# Side chains at the interface of a SETD9 minibinder

Our starting design was an 84-residue minibinder, modelled with its first helix and two of its strands resting against human SET domain-containing protein 9 (SETD9). Every structure here, like every gain, loss or tie, was computed rather than measured.

The target sequence: MPGRLLRGLWQRWRRYKYRFVPWIALNLSHNPRTLRYVPEESKDKVISDEDVLGTLLKVFQALFLNDFNKQSEILSMLPESVKSKYQDLLAVEHQGVKLLENRHQQQSTFKPEEILYKTLGFSVAQATSSLISAGKGVFVTKGLVPKGAVVSMYPGTVYQKYEPIFFQSIGNPFIFRCLDGVLIDGNDKGISKVVYRSCNGRDRLGPLKMSDSTWLTSEIHNPLAVGQYVNNCSNDRAANVCYQEFDVPAVFPIELKQYLPNIAYSYDKQSPLRCVVLVALRDINQGEELFSNYYTIVS

The starting binder: SKVRVTIEGSDILKLREIIDRAIEIAEELGGEHYIAIELSGQRYKVYIVVEGLSEEDAKRLAEEIRKIAEELGVKVEVKIKPEK

The predicted pose of the binder on its target:
């Protein structure tokens, strides 16, 4: 065989081989190809955890209120301390529904991406990437993203070290590795999708969802939950976002957990739920594609 | 009808093939489906539940899974239960 063709086949075999090796084994072996590491001197956090939390609460609150007529059932089952935050709106919504029974006015609901725009001044969405052969990417579709803004979230099932990700990791390019070895499986297809839905069903309290599963569908309720489709930077495409790890605090409002696109694999866990946000490294204009500076490559 | 599938073994690729086939059939039949995976020592135990199937579809799913598990030499248990 010509040596150039043989080299090409061996390179494809190495990529193919890693698709069949469980991610946990590769993670423990410290393989440089699959364990791309941000140097410790690199600053991964552009904004504080308080700023991340504040942004998420602002967006999730706006999403919750936009669909408030569907939230009253959820609120009715929650403690009075939670319900009291919404009592005036519950009273007005109740009176408004009775008046609207004469079909004089219709309640209007904005699409999630419009709520994002109204709340943060920009919107993002997935579309075909500007990179040939990269598949999907994430774009700023409306407005301007200021430097330091939270623009997206990396969705998926969260695994602590040594939790069983063996089957899910085979041939899976959407595994995100946190600095401490926590893994997030952002694959929206196959076994990964089913595992996420199973964990969501496990943790559900009647009508109250403890995580968002709509990122697995064509009708996403949390418009930030597209981060698994943000492509890595390259020589031709400088990074304009970075990943930032965030642990959900215990005081996170229970009625807003339905918008978190992450769920812990283990039901009986003592650790906070890990989330990952994408944060703008500079102002990002309408029409630009997002590119991250994280160098984990799995194909 | 509700179908509960339990498989176990140490061969990840054989187990994955059964899991993928079960998911494929469940999606084809329109059944809601759930999975749990346990690791004890070096053995994997996988639970798959498919709900919302007609009795005929539940029997088809059960037969397909038993067939592939037998072909692969994987220990399998399949139960069909009525739903309310």

Let's begin with the target's F167, which was surrounded by binder residues I12, L15, R16 and I19 from helix 1, I37 from strand 2, and Y44 and V46 from strand 3. Nearby, the binder's I23 and I35 covered a hydrophobic patch formed by target residues I191, V194 and V195. Hydrogen bonds accompanied this packing, including those from binder H33 to target R197 and from the backbone of binder I35 to target S198.

Each trial made a mutation in the best design so far, which we'll call the reference.

## 1. R16V

R16V, in helix 1, was predicted to bind far worse than the starting design. The arginine had lain against target F167 while hydrogen bonding to the backbone of F167 and I170. With valine there, the binder could no longer be placed reliably on the target. Valine's short, nonpolar side chain cannot donate hydrogen bonds, which probably accounted for the loss, and R16 stayed.

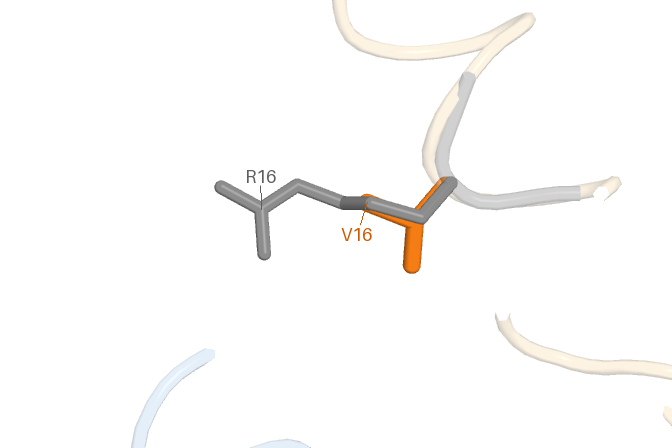
R16V, with the old binder laid onto the new pose, the old side chain gray and the new one orange; target residues, blue in close-ups, are too distant to appear here. The close-ups each come from a single predicted structure, whose polar contacts are dashed; a bond that most other predictions lack is treated as absent in the text.

## 2. Y44M

Y44M, on strand 3, ranked far worse than the reference. The tyrosine had rested against target F166 and F167, whereas the methionine variant had no well-defined binding position. Methionine is hydrophobic, but it is flexible and lacks a flat ring, so greasiness alone seemed insufficient beside these phenylalanines. The mutation was dropped.

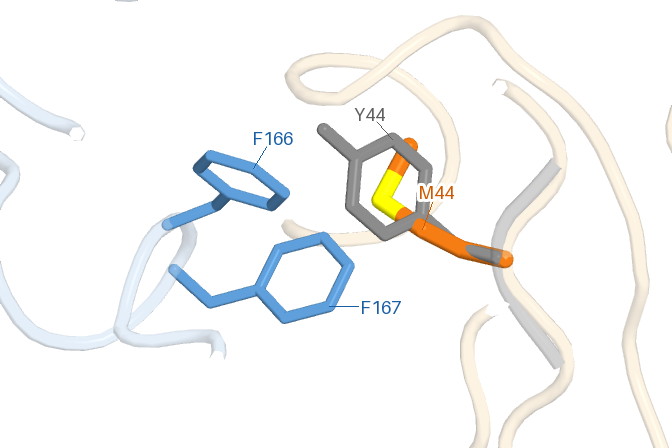
Y44M with target F166 and F167, the old binder superimposed on the new pose.

## 3. Y44W

Y44W was predicted to bind slightly more tightly. Tryptophan preserved the tyrosine's contacts with target F166 and F167 and also reached P164. Taken with the methionine result, this suggested that the position suited an aromatic face, and that a broader ring could cover a little more of the target. The Y44W design became the reference.

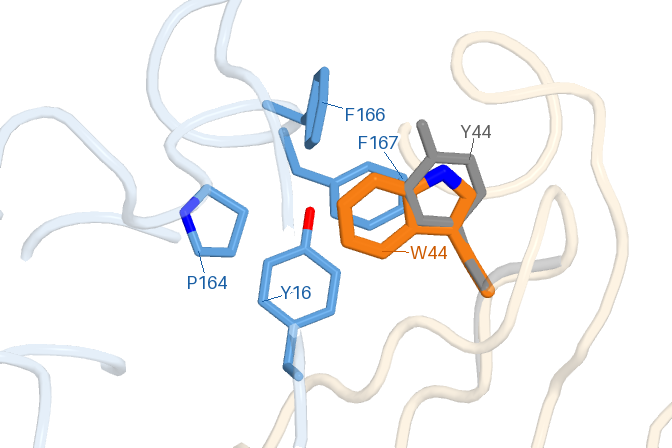
Y44W among target residues Y16, P164, F166 and F167.

## 4. E32D

For E32D, on strand 2, the predicted effect was strongly negative. The glutamate had made no lasting contact with the target, yet shortening it by one carbon, with the charge unchanged, left the binder's placement uncertain. The contacts did not explain this. Aspartate is generally less at home in a strand, so an effect on the binder's own structure was one possibility. The reference kept E32.

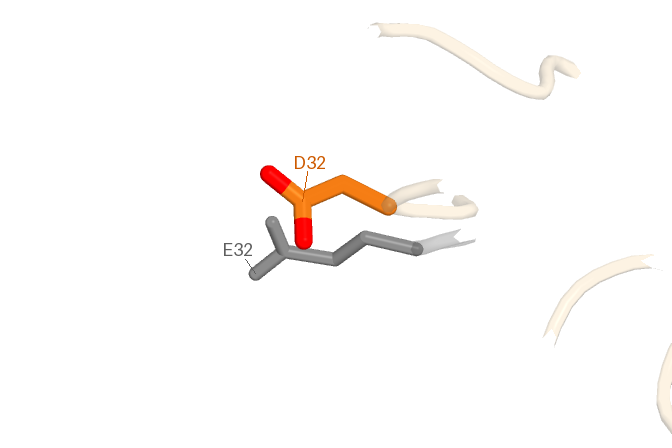
E32D, with no target residue near enough to be shown.

## 5. I37L

With I37L, further along strand 2, the design was predicted to bind much more weakly. The isoleucine had leaned on target F167, and its replacement yielded no trustworthy model of the complex. These side chains are the same size, but isoleucine branches closer to the backbone, a shape that favors strands. The fit against F167, the support for the strand, or both may have depended on that shape, and I37 was retained.

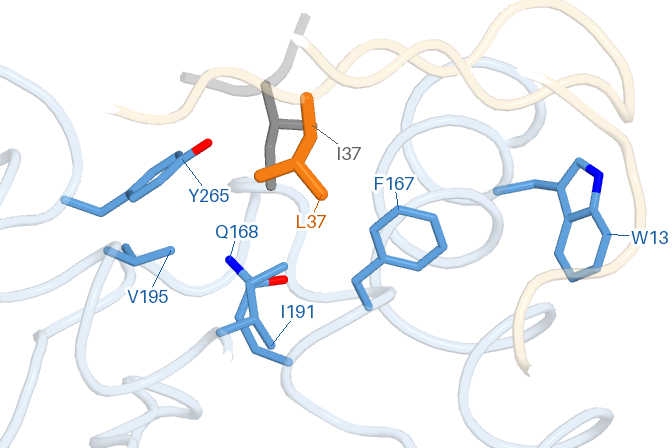
I37L with target W13, F167, Q168, I191, V195 and Y265.

## 6. Y47L

Y47L, on strand 3, was predicted to be very harmful. The tyrosine had no consistent partner on the target, but with leucine the binder's position became unreliable. No lost contact accounted for the result. Perhaps the ring helped to hold the binder's own sheet in shape. The reference was unchanged.

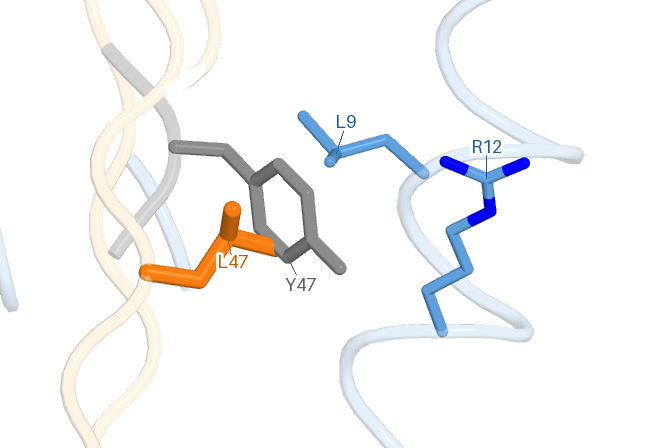
Y47L shown with target L9 and R12.

## 7. I37G

The I37G variant ranked far below the reference. Glycine removed the side chain that had met target F167, and no dependable binding arrangement emerged. It likely left a gap at the interface and loosened the strand as well. Since leucine had also fared badly, the position appeared to need both bulk and a particular shape, and isoleucine stayed.

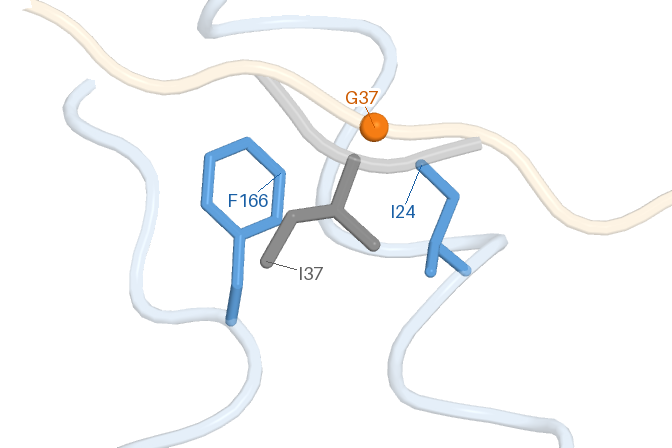
I37G with target I24 and F166, the old binder overlaid on the new pose.

## 8. Q42S

Q42S, in a binder loop, was predicted to be harmless, ranking about level with the reference. The glutamine had no persistent target contact, and serine only grazed target R19. Elsewhere, binder I12 gained contact with target W23 and binder H33 formed a backbone hydrogen bond to target R197, while binder Y34 lost touch with target S198. These small rearrangements brought no net advantage, and the mutation was not carried forward.

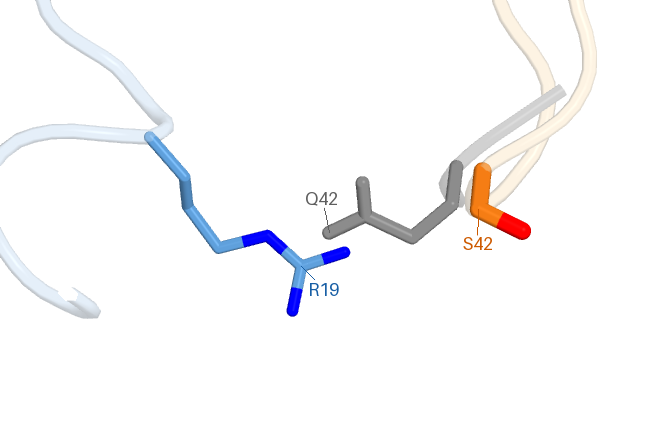
Q42S beside target R19.

## 9. Q42D

Q42D ranked slightly better than the reference. Like the glutamine, the aspartate held no stable contact with the target, and binder I12 lost its contact with target F166, so the contacts offered no clear reason for the gain. A negative charge may have been weakly attracted to target arginines such as R14 and R19, which would fit the lack of benefit from neutral serine. The reference now carried Y44W/Q42D.

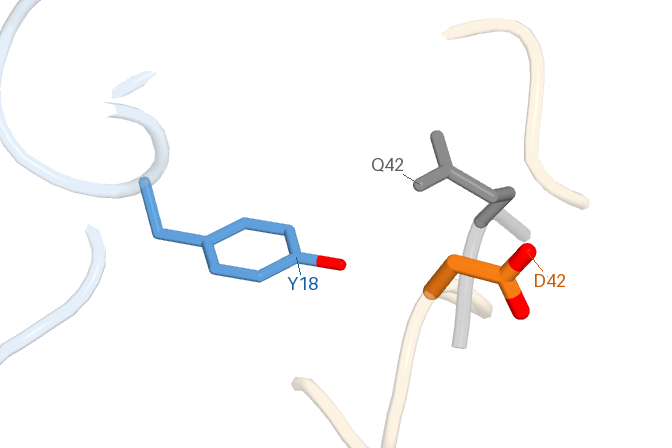
Q42D shown with target Y18.

## 10. H33R

H33R, on strand 2, left predicted binding about the same. The histidine had touched target V194 and hydrogen bonded to R197. Arginine still met V194, but it lost the hydrogen bond and brought a positive charge close to the target's K193 and R197. The binder also shifted, bringing its I12 against target W23 and its Y34 against target P2 and L6. The added packing may have offset the repulsion, and the reference stood.

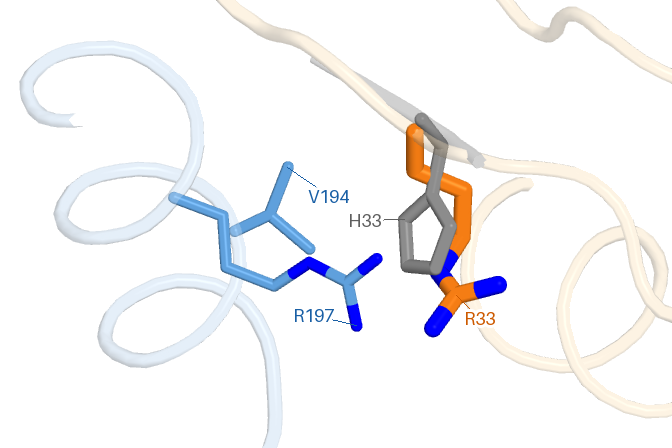
H33R with target V194 and R197, the old binder superimposed on the new pose.

## 11. V46K

The predicted effect of V46K, on strand 3, was large and negative. The valine had been part of the hydrophobic cluster around target F167, and the lysine variant found no convincing place on the target. Burying a long, charged side chain without a partner is costly, and here it probably disrupted that cluster. V46 was kept.

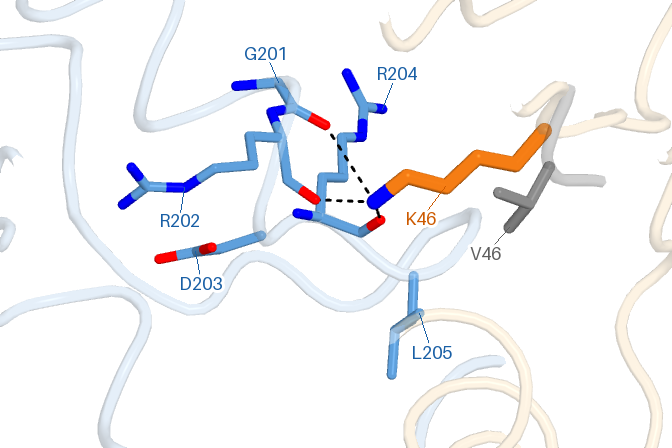
V46K with target G201, R202, D203, R204 and L205, the old binder laid onto the new pose.

## 12. H33A

H33A was predicted to bind far better than the reference. Alanine still touched target V194, and a backbone hydrogen bond to target R197 took the place of the histidine's bond. Around it, binder E27 formed a salt bridge with target K193, binder Y34 settled against R197, and binder I12 regained target F166.

Notice that the new packing and the salt bridge came from residues that had not been mutated. A plausible reading was that the smaller side chain let the binder seat more snugly against this target helix. The reference became Y44W/Q42D/H33A.

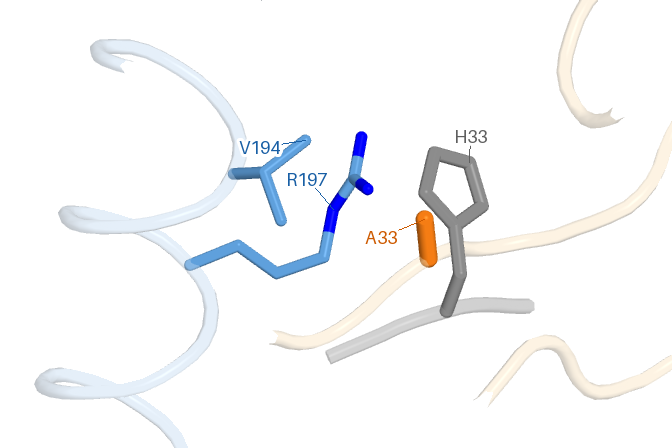
H33A next to target V194 and R197.

## 13. A33W

A33W was predicted to bind far more weakly. Where alanine had fitted against target V194, with its backbone bonded to R197, tryptophan left the arrangement of the complex in doubt. Space was the likely problem. Histidine had been tolerated, and flexible arginine had been accommodated with a shift, but a large, rigid double ring may have had nowhere to go. Alanine remained.

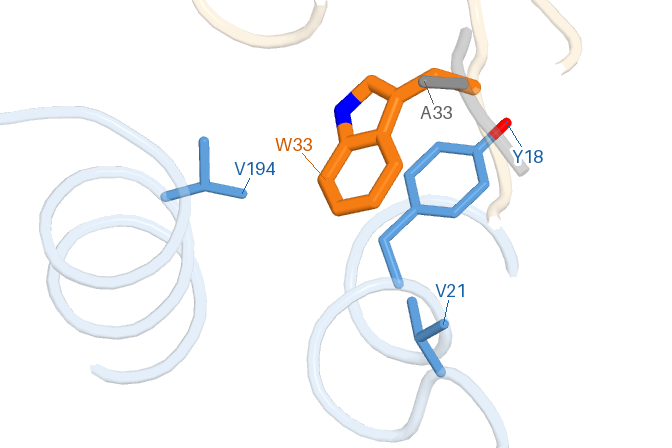
A33W with target Y18, V21 and V194, the old binder overlaid on the new pose.

## 14. I35Q

I35Q, on strand 2, ranked much worse than the reference. The isoleucine had covered target I191, V194 and V195 while its backbone hydrogen bonded to S198. With glutamine, no reliable binding mode was found. A polar amide was presumably a poor match for that hydrophobic patch, and the mutation was set aside.

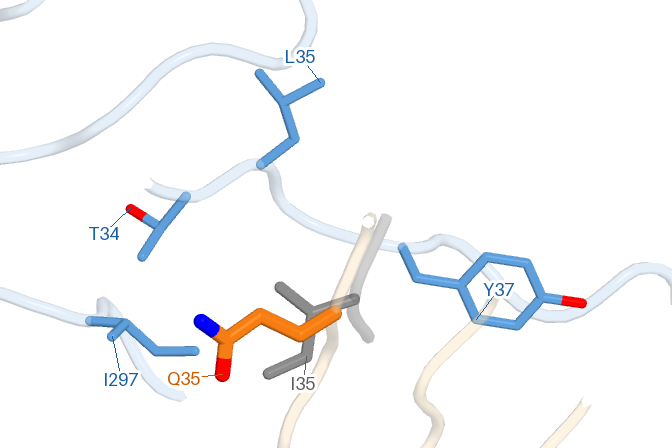
I35Q with target T34, L35, Y37 and I297, the old binder laid onto the new pose.

## The best design and what the predictions favored

The best design in the series carried H33A/Q42D/Y44W and ranked far better than the start, with a confidently predicted interface. H33A gave the large step, and the other mutations each gave a slight one.

Its sequence: SKVRVTIEGSDILKLREIIDRAIEIAEELGGEAYIAIELSGDRWKVYIVVEGLSEEDAKRLAEEIRKIAEELGVKVEVKIKPEK

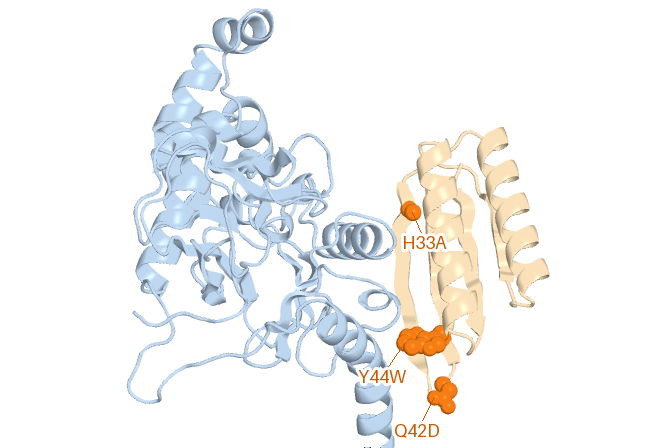
The whole final complex, with the target pale blue, the binder pale orange and the side chains changed by H33A/Q42D/Y44W as orange spheres.

So what did this target want? The predictions favored a close hydrophobic fit around its F166 and F167, supplied by the binder's helix 1 together with isoleucine at 37, valine at 46 and an aromatic ring at 44, where tryptophan had a small edge. They also favored arginine at binder position 16, which bonded to the target backbone there.

Along the target helix bearing I191, V194 and V195, they favored isoleucine at binder position 35 and a small alanine at 33, with backbone hydrogen bonds to target S198 and R197. Acidic binder residues complemented nearby positive charges: in the final model, E27 paired with target K193, and D42 had come to pair with target R14.

The changes to avoid, by these predictions, were polar or charged side chains at binder positions 35 and 46, a bulky double ring at 33, loss of the ring at 44, a short nonpolar residue at 16, and reshaping or removing the side chain at 37. They also favored keeping the binder's E32 and Y47, even though neither held a steady contact with the target.